The surface this antibody Fv covers on its target, a RidA family protein, consists of alanine-rich helical stretches and their adjoining loops, dotted with threonines and charged side chains.

Target sequence: MTMPIPSNPPTVSPPVGAYSHVVQVKAGSDLFYIAGQVGLTPEGVLPASLEEQAEQAFANIARILTAEGMTAANLVKLNLYIVMGHPAATVRAARIKALGADIKAASTLVYVPQLVEPKYLVEVEAVAAR

Starting binder: VH: QVQLQESGPGLVAPSQSLSITCTVSGFSLTSYAVNWVRQPPGKGLEWLGMIVVSGKTFYNSALKSRLSISKDNSKSQVFLKMNSLHTDDTARYYCARADYAAMAYWGQGTTVTVSS VL: DIVLTQSPASLSASVGETVTITCRASGNVYNALAWYQQKQGKSPQLLVYYTNNLLDGVPSRFSGSGSGTQYSLKINSLQPDDFGSYYCQHLNVPRTFGGGTKLEIK

Computed backbone of the complex, before any changes:
């Protein structure tokens, strides 16, 4: 099994959060492109609050990783989309709860006006490798 | 209700092969990875390997040459085979379902004794 | 492969005491670390996953912490049901267990 290799080139200011500037995937790795996860439970229920939706979205990422024998350490890239007006700190806390605090994936977080359905408050997509 | 149950031979002679079946219920092998762990009498836990939903297998590095894990999704069964048995392979053998990569559901285990 | 070193190997304590068990990894495990309890003659039971997340139904007197190569399980206010063996495990492949800690009543 080949783990992704995170690094922070010293020519760039240090990361301001729990992520790495670069994650190298070695040749011969299996790549997993994980479609955007919203806060739907396995039963198809959407919780009302941002906190619950974010926790469920990251739990869905964790369940997908586990099904293929991976952990959060296999994450290469995370893209986080939060509806404007909602606190990013709540979403970061949910990530730590579901995936642990020592995440080294490259990460992008942006605010968006709306997701595809107005009731979705957060969406997370990911790339993983092993 | 999630259940895993191991079934094995009990007693096996050295140099022969071990085969253990893990029968699962309450979940699908197309949705969850299954791990194998053993515990020699009075000793600690040793991870043997796992089979993931796609059928890819991963093994304990020291035992890889002797281990084979496979499954039959339609029968809800996972199989462990170990070749070239030695008396040190005497242990209780467990299968376990992973949640959050950790083994949240365990079988009762089956004892295998390797003796002449 | 990552080697996990648990300390102490055995520990005696009284009901009501607080104990800490440590797990040191030979390399970074990226918080992908679990703790298990095993009572005599029983299968292991998951307590903690991803360093500090308690499995549902685990009493709040258990807590996990750590990062990088250093991890701990703390048990506050020991109860009679808490005596047994404890194992850490890192969750990256190939997975390995620590050597175990036997917690005995004093």
């Amino acid at each position: 099994m080949t783990m992704p290799i995170p690094s922070n080139p010293p020519t760039v200011s240090p990361p301001v959060g729990a992520y790495s500037h670069v994650v190298q995937v070695k040749a011969g790795s299996d790549l997993f492109y994980i479609a955007g996860q919203v806060g739907l439970t396995p039963e198809g229920v959407l919780p009302a609050s941002l906190e619950e939706q974010a926790e469920q979205a990251f739990a869905n990422i964790a369940r997908i990783l586990t099904a293929e024998g991976m952990t959060a350490a296999n994450l290469v890239k995370l893209n986080l989309y939060i509806v404007m007006g909602h606190p990013a700190a709540t979403v970061r806390a949910a990530r730590i709860k579901a995936l642990g605090a020592d995440i080294k994936a490259a990460s992008t977080l942006v605010y968006v006006p709306q997701l595809v359905e107005p009731k979705y408050l957060v969406e997370v997509e990911a790339v993983a490798a092993r | 209700q999630v259940q895993l149950q191991e079934s094995g031979p009990g007693l096996v002679a050295p140099s022969q092969s071990l085969s253990i079946t893990c029968t699962v219920s309450g979940f699908s092998l197309t949705s969850y990875a299954v791990n194998w762990v053993r515990q020699p009498p009075g000793k600690g836990l040793e991870w043997l390997g796992m089979i993931v939903v796609s059928g890819k297998t991963f093994y304990n590095s020291a035992l890889k040459s002797r281990l084979s894990i496979s499954k039959d999704n339609s029968k809800s069964q996972v199989f462990l085979k170990m070749n070239s048995l030695h008396t040190d392979d005497t242990a209780r053998y467990y299968c376990a379902r992973a949640d959050y990569a950790a083994m949240a559901y365990w079988g009762q285990g089956t004892t295998v004794t390797v003796s002449s | 492969d990552i080697v996990l070193t648990q300390s102490p190997a055995s520990l005696s304590a009284s009901v009501g005491e607080t104990v800490t068990i440590t797990c040191r990894a030979s390399g970074n495990v990226y918080n992908a670390l679990a703790w298990y309890q095993q009572k005599q003659g029983k299968s292991p039971q998951l307590l903690v996953y991803y360093t500090n997340n308690l499995l549902d139904g685990v009493p709040s007197r258990f807590s996990g912490s750590g990062s990088g190569t250093q991890y701990s399980l703390k048990i506050n206010s020991l109860q009679p049901d808490d005596f047994g063996s404890y194992y850490c495990q890192h969750l990256n492949v190939p997975r390995t267990f620590g050597g175990g800690t036997k917690l005995e009543i004093k």

All structures and binding outcomes here are predicted by computer rather than measured in a laboratory. Binder residues are marked HC (heavy chain) or LC (light chain), unmarked residues belong to the target, and numbering is sequential along each chain.

Problem: LC N31 rests against D102 and hydrogen-bonds to its backbone. LC Y50 lies against T71 and L99 and bonds to the A72 backbone. How do LC N31→W and LC Y50→F fare?

Solution: The mutant comes out far behind the starting design in the prediction, with no reliable binding pose. Losing the tyrosine hydroxyl or crowding the D102 loop could be responsible.

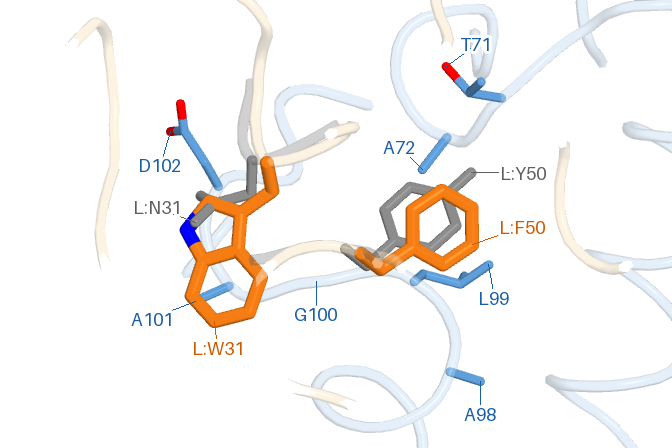
LC N31→W and LC Y50→F near A72, L99 and D102, with old side chains gray, new ones orange and target residues blue. Throughout, dashed lines are the polar contacts of just the one model drawn; the text goes by what most predictions agree on, which may be fewer bonds.

Problem: HC Y32 grazes R63, HC A33 grazes T66 and A67, HC M50 rests on G69, and LC Y50 meets T71, A72 and L99. What follows from HC Y32→T, HC A33→H, HC M50→L and LC Y50→S?

Solution: This mutant greatly underperforms the start in silico and cannot be placed with confidence. Serine may leave a gap where the LC Y50 ring sat, although any of the substitutions could contribute.

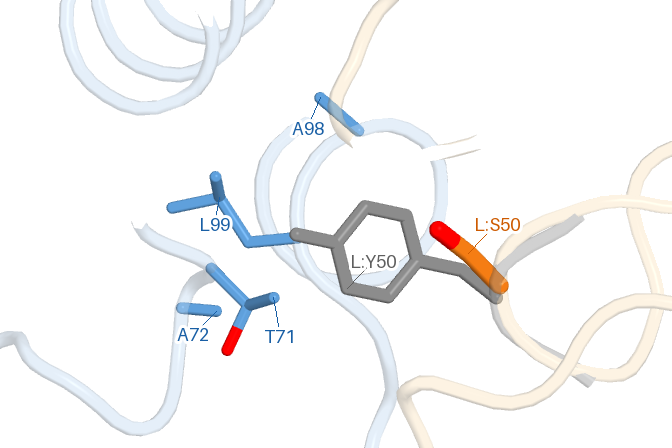
LC Y50→S, overlaid on the earlier pose, near T71, A72 and L99.

Problem: HC S31 brushes A67, HC S54 hydrogen-bonds to E68, HC F58 covers M1 and R130, and LC A32 touches T71. What do HC S31→N, HC S54→A, HC F58→H and LC A32→P do?

Solution: The prediction puts them far behind the start. No trustworthy pose shows why, but alanine cannot make serine's hydrogen bond, and proline may distort the light-chain loop.

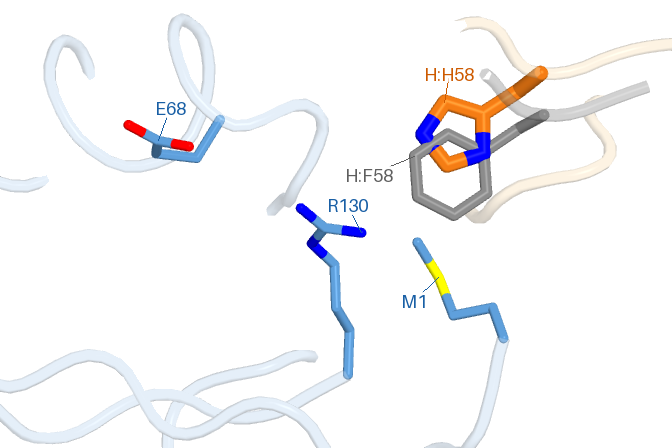
HC F58→H beside M1, E68 and R130.

Problem: HC A98 scarcely reaches T66, while LC Y50 contacts T71, A72 and L99. What is the effect of HC A98→I with LC Y50→W?

Solution: The mutant underperforms heavily in silico, its pose uncertain, so the start is retained. Phenylalanine, serine and tryptophan at LC 50 have all accompanied large losses, suggesting that the site suits tyrosine's combination of ring and hydroxyl, though none is tested alone.

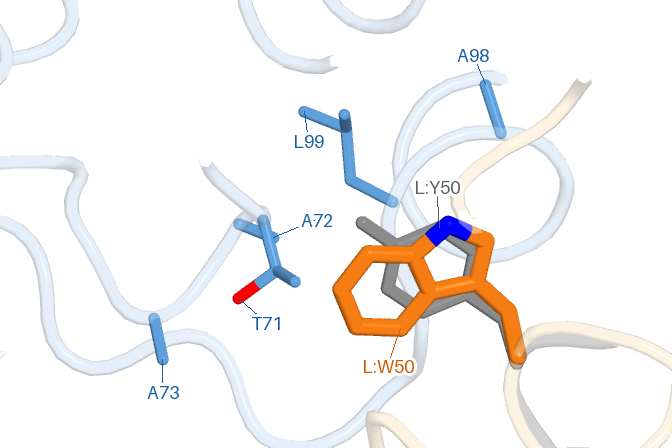
LC Y50→W, overlaid on the earlier pose, near T71, A72 and L99.

Problem: HC Y32 lightly touches R63, and HC Y100 lightly touches T66. How does a mutant with HC Y32→L and HC Y100→H compare with the start?

Solution: It comes out behind in the prediction. HC L32 finds no lasting contact, HC H100 still only grazes T66, and HC K56 settles against R130. These contacts do not explain the loss.

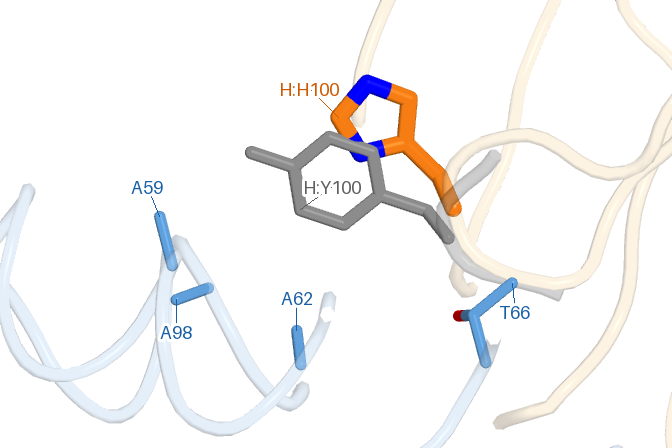
HC Y100→H near A59, A62 and T66.

Problem: HC Y100 skims T66, and LC N31 contacts D102, bonding to its backbone. What happens with HC Y100→L and LC N31→S?

Solution: The mutant outperforms the start in silico and becomes the best design so far. HC L100 lies against A62 and R63. LC S31 touches G100 and hydrogen-bonds to D102 and the A101 backbone, while LC Y30 and the LC G68 backbone also engage D102. Leucine probably fits the helix face better, and the small serine may let the target loop approach, but their contributions cannot be separated.

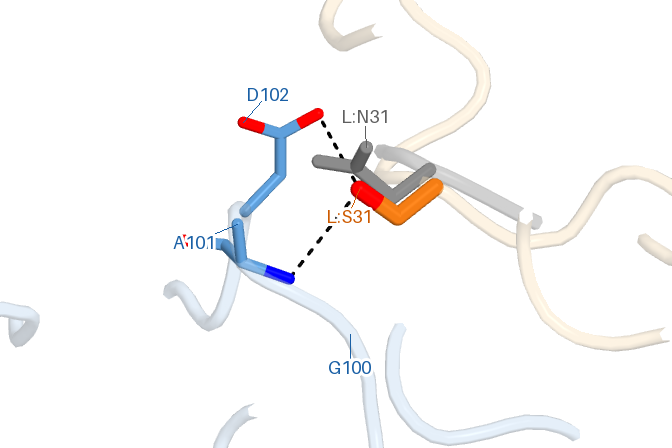
LC N31→S beside G100, A101 and D102.

Problem: LC L91 makes only marginal contact with T71. Does LC L91→A alone change anything?

Solution: It comes out ahead in the prediction and is carried forward. LC A91 remains marginal at T71, but HC D99 now leans on R63, the HC L100 backbone bonds to T66, and LC N53 gains a bond to K97. Removing bulk may let both chains settle against the target.

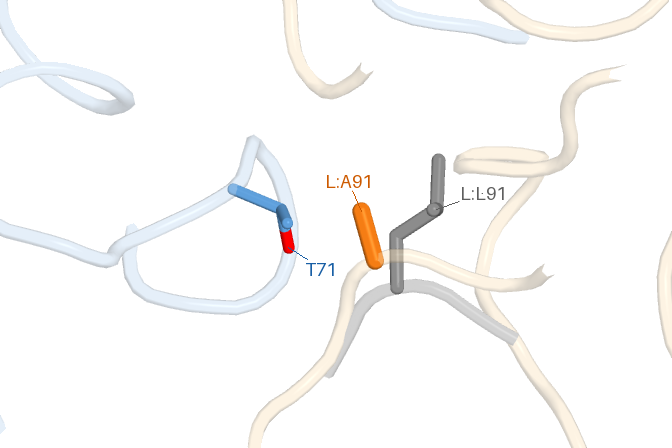
LC L91→A near T71.

Problem: HC A33 grazes T66 and A67. HC L100 now rests on A59 and R63, its backbone bonded to T66. How do HC A33→V and HC L100→R fare?

Solution: They fall far behind the best design so far in the prediction. HC V33 presses on A67, and HC R100 follows the helix but puts positive charge beside R63. HC D99 loses its packing there, and some contacts with E68 disappear. Charge repulsion and crowding by valine are both plausible causes.

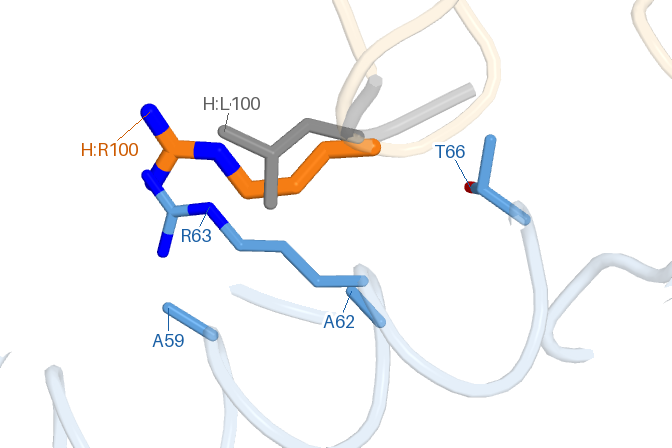
HC L100→R near A59, A62, R63 and T66.

Problem: HC V52 touches E68, HC K56 lies against the like-charged R130, LC V93 touches M1, and LC R95 brushes T66. What comes of HC V52→T, HC K56→H, LC V93→Q and LC R95→Q?

Solution: The mutant outperforms the best design so far in silico, and all four substitutions are kept. HC T52 stays against E68, HC H56 hydrogen-bonds to R130, and LC Q93 keeps M1 while bonding to the G69 backbone. LC Q95 has no persistent target contact. Replacing repulsion at R130 with a hydrogen bond probably helps, though no mutant isolates this.

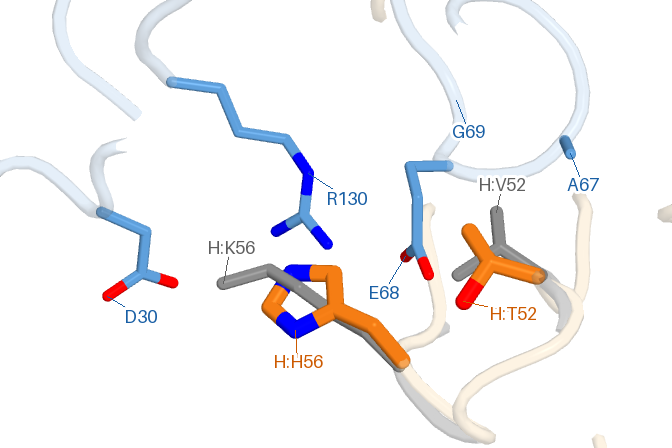
HC V52→T and HC K56→H near E68, G69 and R130.

Problem: HC V53 contacts A67 and E68, HC F58 covers M1, G69 and R130, HC L100 spans A59, A62, R63 and T66, and LC A32 touches T71. What about HC V53→T, HC F58→I, HC L100→T and LC A32→S?

Solution: This combination underperforms in silico and is dropped. HC T53 adds hydrogen bonds to A67 and E68, and LC S32 keeps T71. However, HC I58 hardly reaches the target, and HC T100 retains only R63. The lost packing seems to outweigh the new bonds.

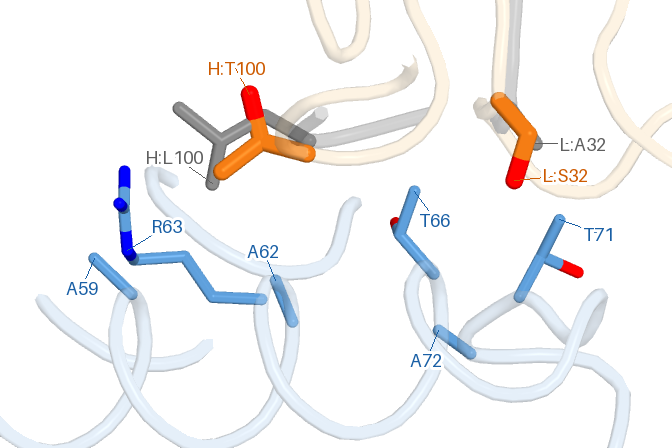
HC L100→T and LC A32→S near R63, T66 and T71.

Problem: HC L100 lies along the R63 helix and, like HC A101, bonds through its backbone to T66. LC S31 engages G100, A101 and D102, and LC N53 bonds to the K97 backbone. What results from HC L100→Y, HC A101→V, LC S31→N and LC N53→R?

Solution: The prediction places the mutant behind the best design so far. HC Y100 still covers the helix and HC V101 keeps its bond, but LC N31 and LC R53 lose their predecessors' hydrogen bonds. The bonds from LC Y50 to A72 and LC G68 to D102 also vanish, so the cost probably lies on the light-chain side.

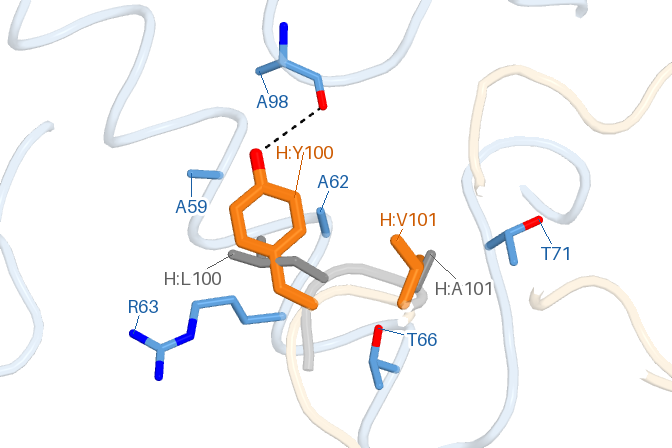
HC L100→Y and HC A101→V near A62, R63, T66 and A98.

Problem: HC S54 hydrogen-bonds to E68, and LC A91 skims T71. How do HC S54→K and LC A91→S compare with the best design so far?

Solution: They come out about level in the prediction and are not adopted. HC K54 forms a salt bridge with E68, HC V53 loses its packing there, and LC S91 still skims T71. One interaction may simply replace another.

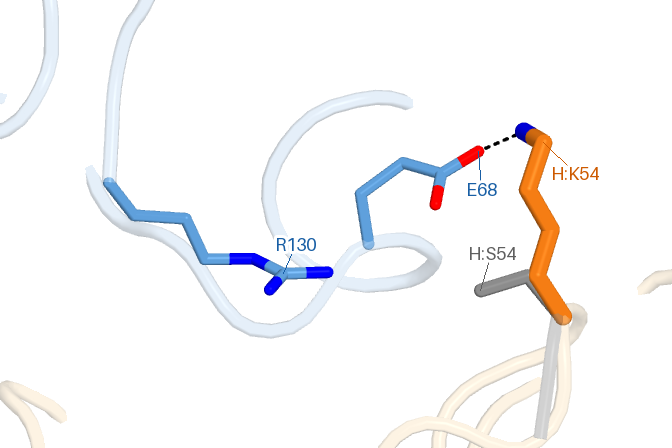
HC S54→K near E68 and R130.

Problem: LC A91 grazes T71, to which LC N92 hydrogen-bonds. What do LC A91→G and LC N92→L do?

Solution: The mutant roughly ties in silico, leaving the best design so far in place. LC G91 remains peripheral, and LC L92 rests against T71 and A73. Nonpolar contact may compensate for the missing bond.

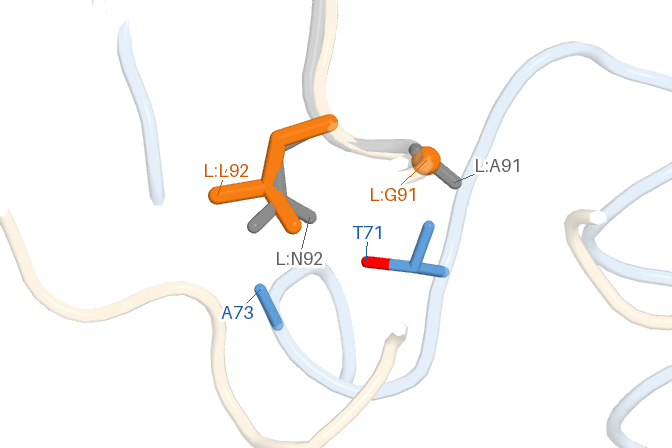
LC N92→L and LC A91→G near T71 and A73.

Problem: HC A33 sits against A67, HC A98 brushes T66, LC Y30 covers A73 and D102, and LC N92 bonds to T71. What follows from HC A33→Y, HC A98→N, LC Y30→M and LC N92→F?

Solution: The mutant lands far behind the best design so far in the prediction, without a dependable pose. Tyrosine may be too large for the space beside A67, although the other substitutions could share the blame.

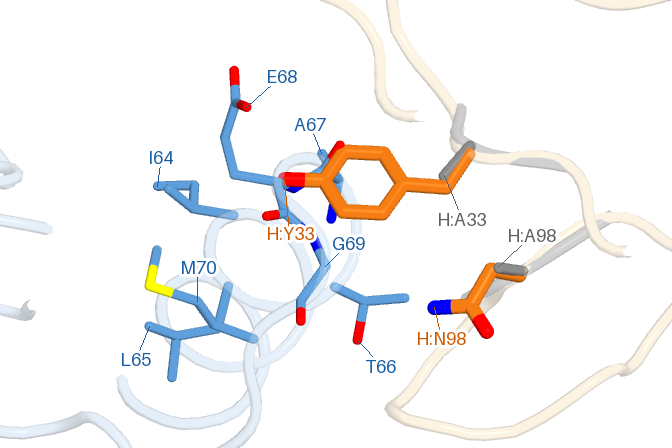
HC A33→Y and HC A98→N, overlaid on the earlier pose, near T66, A67 and E68.

Problem: HC A33 touches A67, and the HC A101 backbone bonds to T66. How do HC A33→L and HC A101→L fare?

Solution: They underperform by a wide margin in silico and are discarded. HC L33 meets T66 and A67, and HC L101 keeps its bond while touching T66 and T71. Yet packing is lost between HC V53 and E68, HC F58 and G69, and HC D99 and R63. The added bulk may displace neighbouring loops.

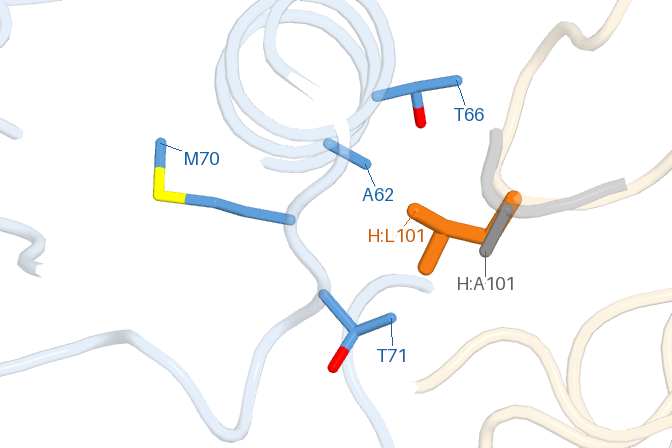
HC A101→L near T66 and T71.

The best design overall carries HC V52→T, HC K56→H, HC Y100→L, LC N31→S, LC L91→A, LC V93→Q and LC R95→Q. It comes out far ahead of the start in the prediction, with a confidently modelled interface.

Final binder: VH: QVQLQESGPGLVAPSQSLSITCTVSGFSLTSYAVNWVRQPPGKGLEWLGMITVSGHTFYNSALKSRLSISKDNSKSQVFLKMNSLHTDDTARYYCARADLAAMAYWGQGTTVTVSS VL: DIVLTQSPASLSASVGETVTITCRASGNVYSALAWYQQKQGKSPQLLVYYTNNLLDGVPSRFSGSGSGTQYSLKINSLQPDDFGSYYCQHANQPQTFGGGTKLEIK

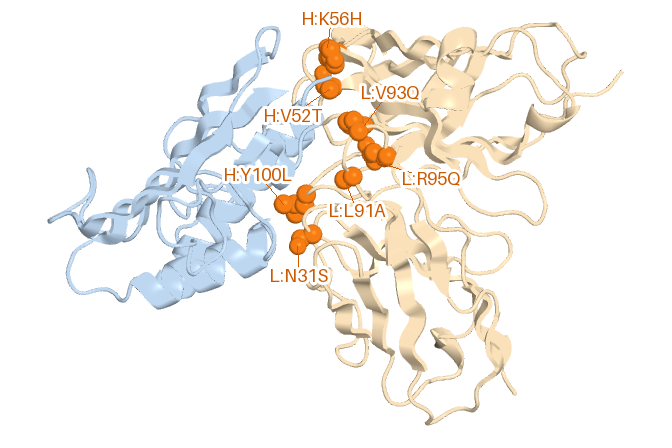
The final complex, with the target pale blue, the binder pale orange and side chains that differ from the start as orange spheres.

Along the target's R63 helix, the predictions favor leucine at HC 100, a salt bridge from HC D99 to R63, and backbone hydrogen bonds from HC 100 and HC 101 to T66 and from HC 53 to A67. Near M1, G69 and R130, they favor aromatic HC F58 alongside polar HC H56 and LC Q93. Across the rest of the patch, they favor a small hydrogen-bonding serine at LC 31 for the D102 loop, tyrosine at LC 50 for A72 and L99, and asparagine at LC 53 for K97. A small side chain at LC 91 is the only preference supported by a lone substitution, while HC 54 and LC 92 appear to tolerate different chemistry.

The predictions disfavor mutants that enlarge HC A33, replace LC Y50, or put positive charge against R63 or R130. Overall, they favor compact side chains where the fit is close, and new contacts that preserve most of the surrounding packing and hydrogen bonds.